Designing a minibinder for a Paraburkholderia DJ-1/PfpI family protein

The starting design is a 75-residue minibinder that lays its fourth strand alongside a strand of its target, a DJ-1/PfpI family protein from Paraburkholderia. All structures and binding effects described here come from computation, not from experiment.

Target sequence: MSKIAVVIPEANFRDEELFVPLEVWKKAGIETTLFSTTVGEVVGDLGGKATPQALLGTLDVDKFDAIAVIGGSGTITHLWENAELRGLLLAFEARKKLVTSICAGSVTLARAGLLSGKAATTYPVELMINELKAHGALYSADHAIRVGNIVTGDGPDGAGAYANMVVAALQHPEVVSAGN

Starting binder: MRLIFKRRLPNGSAVAIFGDDDDFADVIVTRKSAGADEPVDRLFRVREEPLRRGLSNDRPEVTEELIEELRRLAR

Predicted complex (target, then binder):
């Protein structure tokens, strides 16, 4: 059974970007564990509630097949500069595990150097697009993009497409490697 | 997700279509550019009826026109 480490900011995650993927992944039989920089109930940008089960510092990369960095205004505030998250992203990449992000979460991948030379997407505002480009990403305005072990999604309207791309990468690897 | 269609083209590009129980399909388009090390996958979630019209047999290649049509259908 595939397992995803889902990362949200301690406040103001984007509701659709968390809840839509969680439902898609549950329906696909994928296990998720919710991580943040706090434990206990947090509130999203739109008032939805989620309860991180563990702190980022306790995340054991070897127990997961993928990491998913969720966006939201709180991702800008709490995760863009988070060195602990950056180290985790590099650890997943070093193990050739799936590294994924949506919306503002994609900037964390860019700042970790994981998007250099790769097609990638993020929320379509100048701030985030410029962050991707500044770190060498080939920005593309699509809902969901995969290059190798990296999956990026654009935002709330693309949350389903992003979640389904992750399912395809975990459960149908022959499809995503068809170009080789 | 249940794979219901897959077509691989001579240039290494591909289309895969996954069905679900609703009126939607997830279409993964894989594009391999000349000289690129890795292909790029894009996923489009589209309604089934427009998909049949957009991906007819008279469009056998993965092209920029196909990607733009899928982007339009996914809206």
């Amino acid at each position: 059974m595939s397992k995803i480490a889902v990362v949200i900011p301690e406040a103001n995650f984007r509701d659709e970007e968390l809840f839509v993927p969680l439902e898609v992944w549950k329906k696909a039989g994928i296990e998720t564990t919710l991580f943040s920089t706090t434990v206990g109930e947090v509130v999203g940008d739109l008032g939805g509630k989620a309860t991180p089960q563990a702190l980022l510092g306790t995340l054991d990369v070897d127990k997961f097949d993928a990491i998913a960095v969720i966006g939201g205004s709180g991702t800008i505030t709490h995760l863009w500069e988070n060195a602990e998250l950056r180290g985790l992203l590099l650890a997943f990449e070093a193990r050739k595990k799936l590294v994924t992000s949506i919306c503002a979460g994609s900037v964390t991948l860019a700042r970790a150097g994981l998007l250099s030379g790769k097609a990638a997407t993020t929320y379509p505002v100048e701030l985030m697009i410029n962050e991707l480009k500044a770190h060498g990403a080939l920005y593309s305005a699509d809902h969901a993009i995969r290059v190798g072990n990296i999956v990026t999604g654009d935002g709330p309207d693309g949350a389903g497409a992003y979640a389904n791309m992750v399912v395809a990468a975990l459960q149908h690897p022959e499809v995503v490697s068809a170009g080789n | 997700m249940r794979l219901i269609f897959k077509r691989r083209l001579p240039n290494g590009s591909a289309v895969a279509i996954f069905g679900d129980d609703d009126d939607f399909a997830d279409v993964i388009v894989t594009r391999k550019s000349a000289g690129a090390d890795e292909p790029v996958d894009r996923l489009f979630r589209v309604r089934e009826e427009p998909l049949r019209r957009g991906l007819s047999n008279d469009r056998p290649e993965v092209t920029e026109e196909l990607i733009e049509e899928l982007r339009r259908l996914a809206r």

Binder Asp41 and Leu43 form backbone hydrogen bonds with target Arg146 and Ala144, and the Leu43 side chain rests against target Ala161, Asn164 and Met165. Salt bridges join binder Glu38 to target Lys118, and binder Arg42 and Arg71 to target Asp142. Binder Met1, Leu3, Phe18 and Asp26 meet a mostly helical stretch of the target running from Asn164 to Val175. Every swap below is in the binder, and each mutant is built on and compared with the best design so far.

Mutant 1. Asp26 to Ser is predicted to improve binding. On the third strand, Asp26 hydrogen-bonds to target Asn164 and presses against it. Serine keeps the bond without the packing, and a backbone bond from binder Met1 to target His172 disappears. A small, neutral hydroxyl may serve this amide partner at a lower cost in shed water than a carboxylate. The swap is kept.

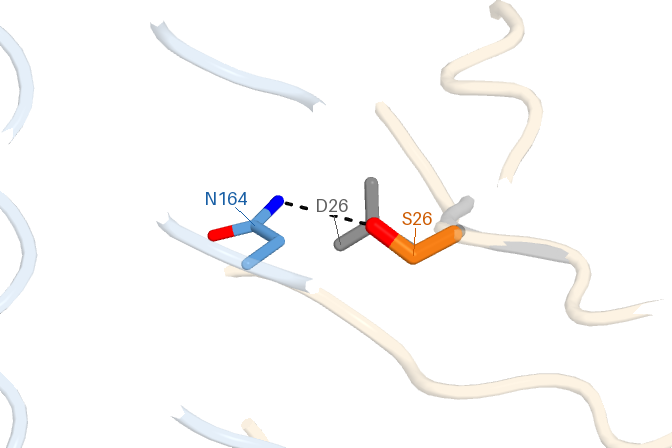
Asp26 to Ser beside target Asn164, with the old side chain gray, the new one orange and target residues blue, as in all close-ups. Each close-up shows one of several predicted models, with close polar atoms joined by dashes; the description keeps to bonds found in a majority of the models.

Mutant 2. Lys6 to His with Leu43 to Phe is predicted to be strongly deleterious. Lys6, on the first strand, hydrogen-bonds to the backbone of target Glu174 and Val175; histidine reaches only the latter. Phe43 loses both the backbone bond to target Ala144 and the contact with Met165, perhaps because its ring pries the paired strands apart. Binder Ser26 also lets go of target Asn164, and binder Phe18 of Val175. The blame cannot be divided between the swaps.

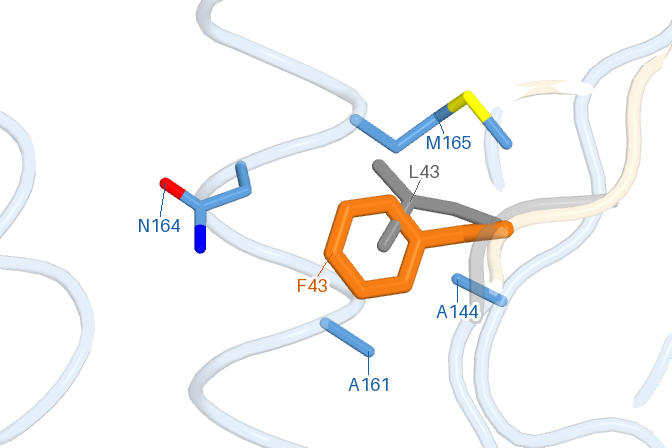
Leu43 to Phe, with target Ala144, Ala161, Asn164 and Met165.

Mutant 3. Lys6 to Leu with Ser26 to Arg makes a far poorer predicted binder. No reliable placement on the target emerges, so the new contacts are unknown. Leucine has no side-chain donor for the backbone of target Glu174 and Val175, and arginine may be too long for the space beside Asn164. Either could be responsible.

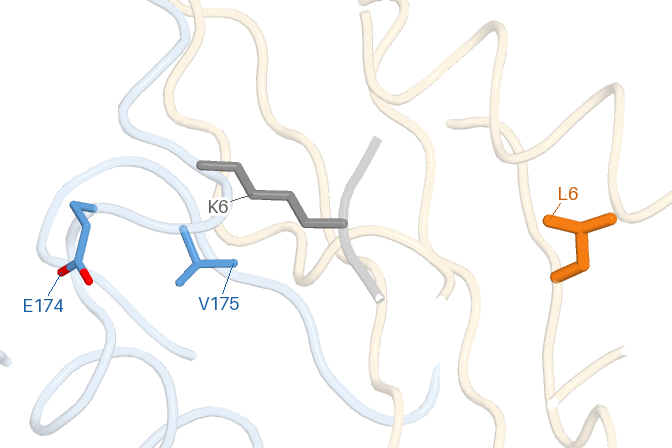
Lys6 to Leu near target Glu174 and Val175, with the mutant overlaid on the earlier design's pose.

Mutant 4. Leu9 to Phe with Asn11 to Asp is superior by the score. Neither position, on the first strand and the following loop, touches the target consistently before or after. Elsewhere, binder Asp41 gains a hydrogen bond to the backbone of target Ser177, while binder Phe18 leaves target Val175. An indirect adjustment of the fold is possible, but the contacts do not say which swap matters. Both are carried forward.

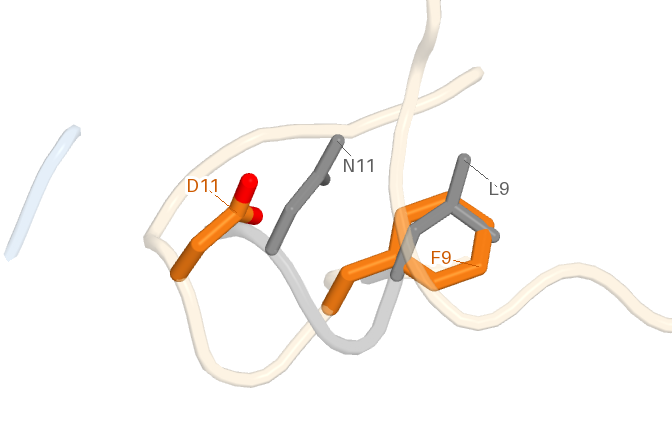
Leu9 to Phe and Asn11 to Asp, with no target residue near enough to draw.

Mutant 5. Arg45 to Lys is expected to help. Both side chains, near the end of the fourth strand, are positively charged and only graze target Asn164, so the contacts leave the gain unexplained. This mutant becomes the best design so far.

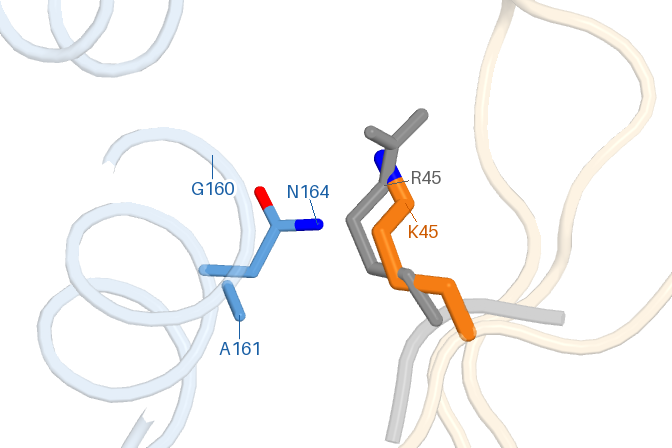
Arg45 to Lys, with target Gly160, Ala161 and Asn164.

Mutant 6. Ala16 to Met is predicted to impair binding severely. Ala16, on the second strand, just brushes target Val175, and with methionine the binder finds no dependable pose. A light contact need not mean spare room: the longer chain may crowd the target or the binder's own residues.

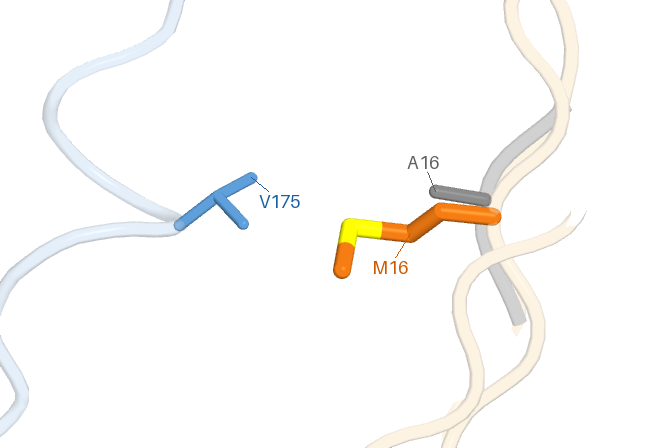
Ala16 to Met beside target Val175.

Mutant 7. Thr30 to Ser is predicted to be neutral. Threonine, on the third strand, has only a glancing contact with target Ser177. Serine settles against Ser177 and Ala178 and hydrogen-bonds to the Ala178 backbone. This tail of the target may be too flexible to reward the added contacts. Thr30 stays.

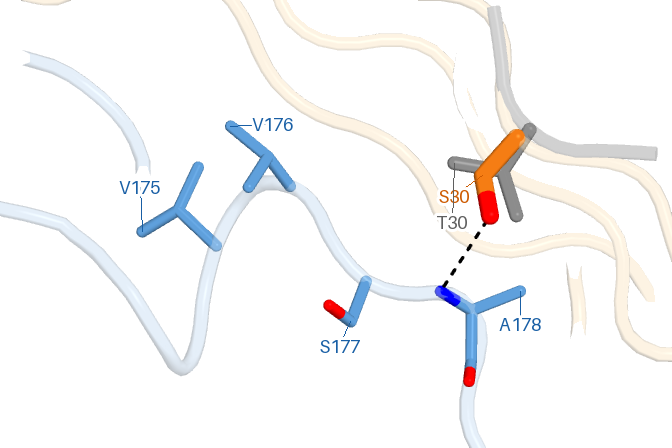
Thr30 to Ser, with target Val175, Val176, Ser177 and Ala178.

Mutant 8. Ala14 to Ser with Gly19 to Pro is inferior by the score. Neither original residue, both on the second strand, has a lasting target contact. Ser14 skims target Val175, Pro19 stays clear, and binder Met1 gains backbone bonds to target Gln171 and His172. These additions do not explain the loss. Proline may strain a backbone suited to glycine, though its effect is not isolated.

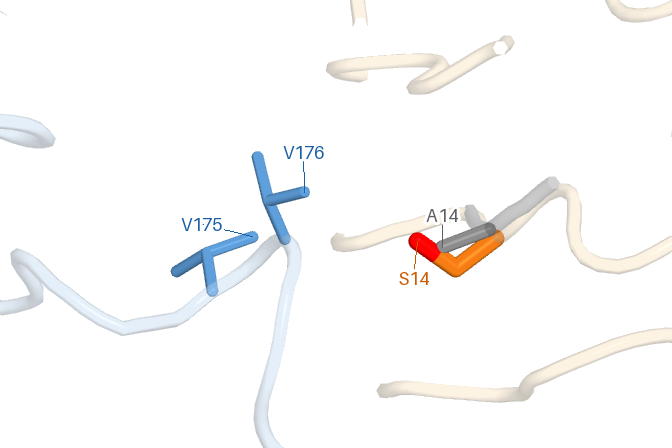
Ala14 to Ser, with target Val175 and Val176.

Mutant 9. Arg42 to Met is expected to hurt. From the middle of the pairing strand, arginine lies against target Asp142 and forms a salt bridge with it. Uncharged methionine only grazes target Asp142, Ala144 and Met165. Binder Arg71 resumes the bridge to Asp142 that it made at the start, but apparently cannot compensate.

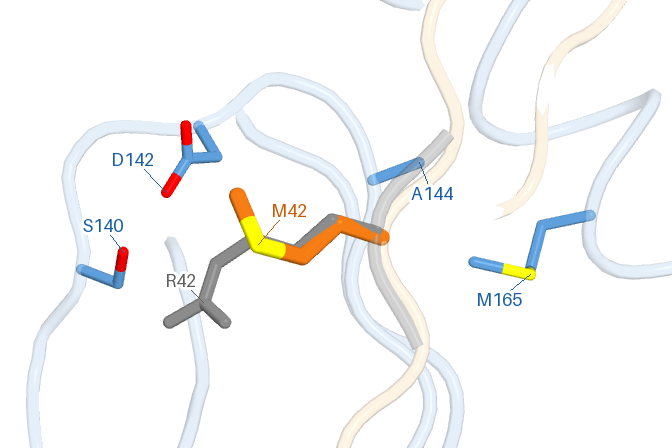
Arg42 to Met, with target Ser140, Asp142, Ala144 and Met165.

Mutant 10. Pro39 to Arg is predicted to be highly deleterious. In the loop leading into the fourth strand, proline sits against target Ser177. Arginine trades this for faint contacts with target Arg146, Val147, Gly148 and Gly179. The rigid ring probably helps shape the loop, and a positive charge may be unwelcome near Arg146.

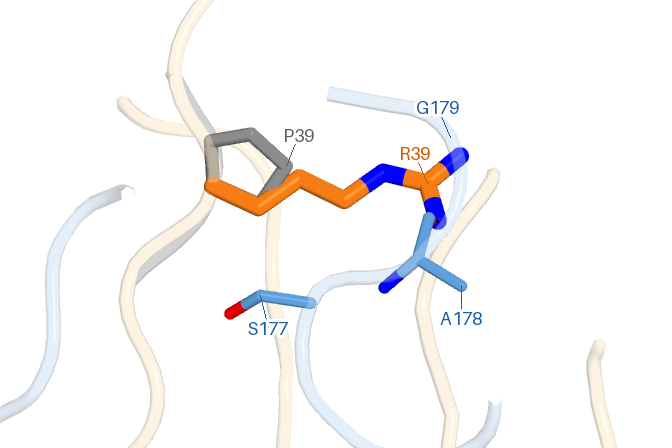
Pro39 to Arg, with target Ser177, Ala178 and Gly179.

Mutant 11. Arg42 to Leu yields a poorer predicted binder. Leucine packs against target Asp142 and Ile145, and binder Arg71 again supplies a salt bridge to Asp142. Since methionine fares similarly, the likely lesson is that hydrophobic contact cannot replace the charge pair at position 42.

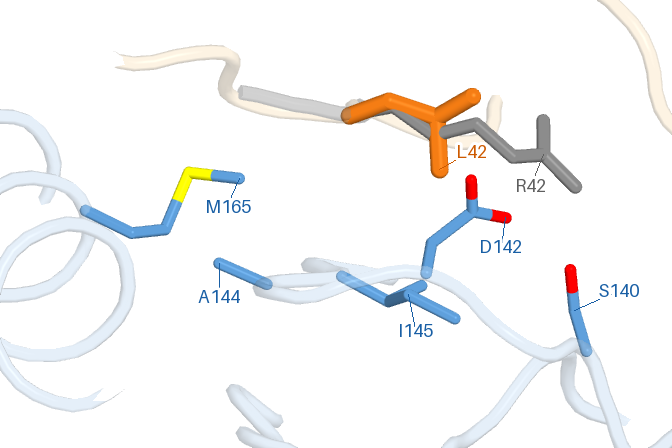
Arg42 to Leu, with target Ser140, Asp142, Ala144, Ile145 and Met165.

Mutant 12. Leu3 to Val is expected to hurt considerably. In the best design so far, this first-strand leucine makes only slight contact with target His172. Valine packs against His172, and binder Met1 regains its backbone bond there, but binder Asp20 loses a hydrogen bond to target Asn164. The shorter, branched side chain may shift how this end of the binder sits.

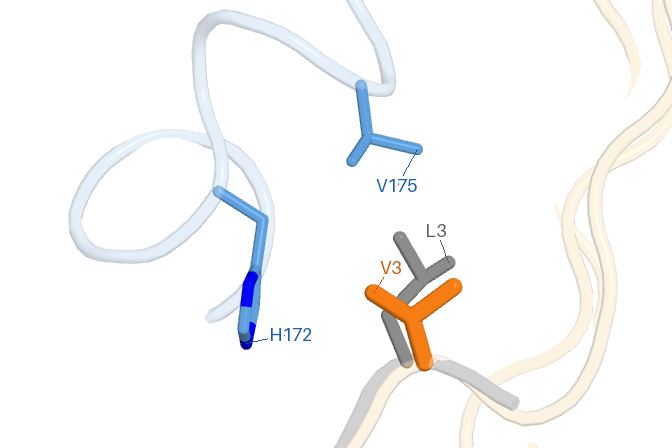
Leu3 to Val, with target His172 and Val175.

Mutant 13. Leu3 to Thr is far inferior by the score. The light contact with target His172 gives way to a complex too uncertain to interpret. Threonine, like valine, is shorter than leucine and branches next to the backbone. Together, the two results suggest that leucine's shape matters, since keeping the position hydrophobic is not enough.

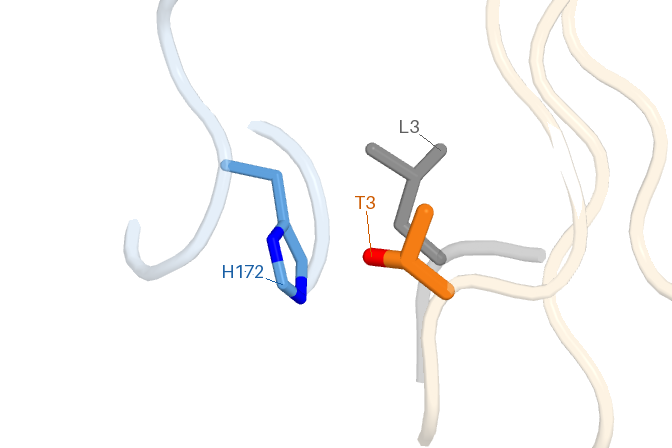
Leu3 to Thr beside target His172.

Mutant 14. Glu38 to Ala is predicted to impair binding greatly. This loop glutamate forms a salt bridge with target Lys118 and leans on Val147. Alanine cannot make the bridge and scarcely reaches Val147. Both the charge and the length of glutamate probably help secure this edge of the interface.

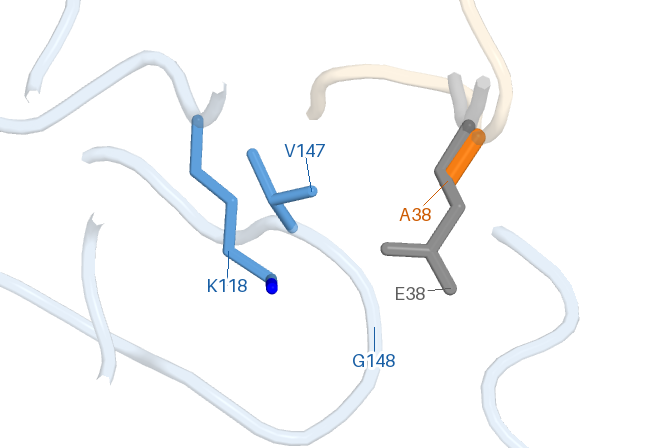
Glu38 to Ala, with target Lys118, Val147 and Gly148.

Mutant 15. Met1 to Thr gives a much poorer predicted binder. The terminal methionine lies across target Asn164, Val167 and Ala168, whereas the threonine mutant has no trustworthy docked position. A short, polar side chain presumably cannot cover this largely nonpolar face of the helix.

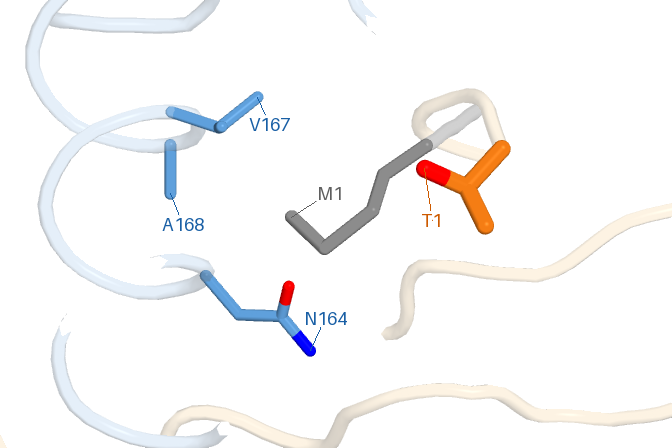
Met1 to Thr near target Asn164, Val167 and Ala168, with the mutant overlaid on the earlier design's pose.

The best design overall is mutant 5, which carries Asp26 to Ser, Leu9 to Phe, Asn11 to Asp and Arg45 to Lys. It is a far better predicted binder than the start, and its interface is modelled with confidence.

Final binder: MRLIFKRRFPDGSAVAIFGDDDDFASVIVTRKSAGADEPVDRLFKVREEPLRRGLSNDRPEVTEELIEELRRLAR

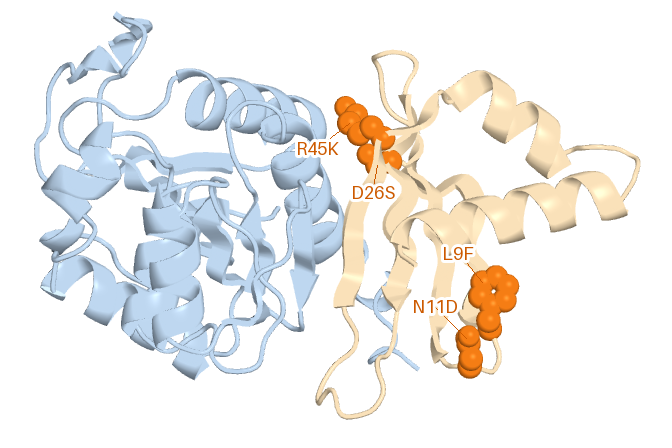
The final complex, with the target pale blue, the binder pale orange and side chains that differ from the start as orange spheres.

What does this target want from a binder? The predictions favor a strand paired with target Ala144 and Arg146 through the backbone of binder Leu43 and Asp41, with Val40 against target Ala119 and Val147. They favor complementary charges beside it: glutamate at binder position 38 for target Lys118, and arginine at 42 for target Asp142, with proline kept at 39. Along the target helix, they favor methionine at binder position 1, leucine at 3, a small residue at 16 and serine at 26, which shares target Asn164 with binder Asp20. Binder Phe18 covers target Ala168 and His172. Lys45 and the pair Phe9 and Asp11 are also preferred, for reasons that remain unclear.

The predictions argue against removing either charge, shortening residues 1 or 3, or placing a long side chain at 16 or 39. Replacing Lys6, enlarging 26 or 43, and introducing Ser14 or Pro19 are suspect too, although each is tested only in combination. Additional contacts alone are no assurance of better predicted binding.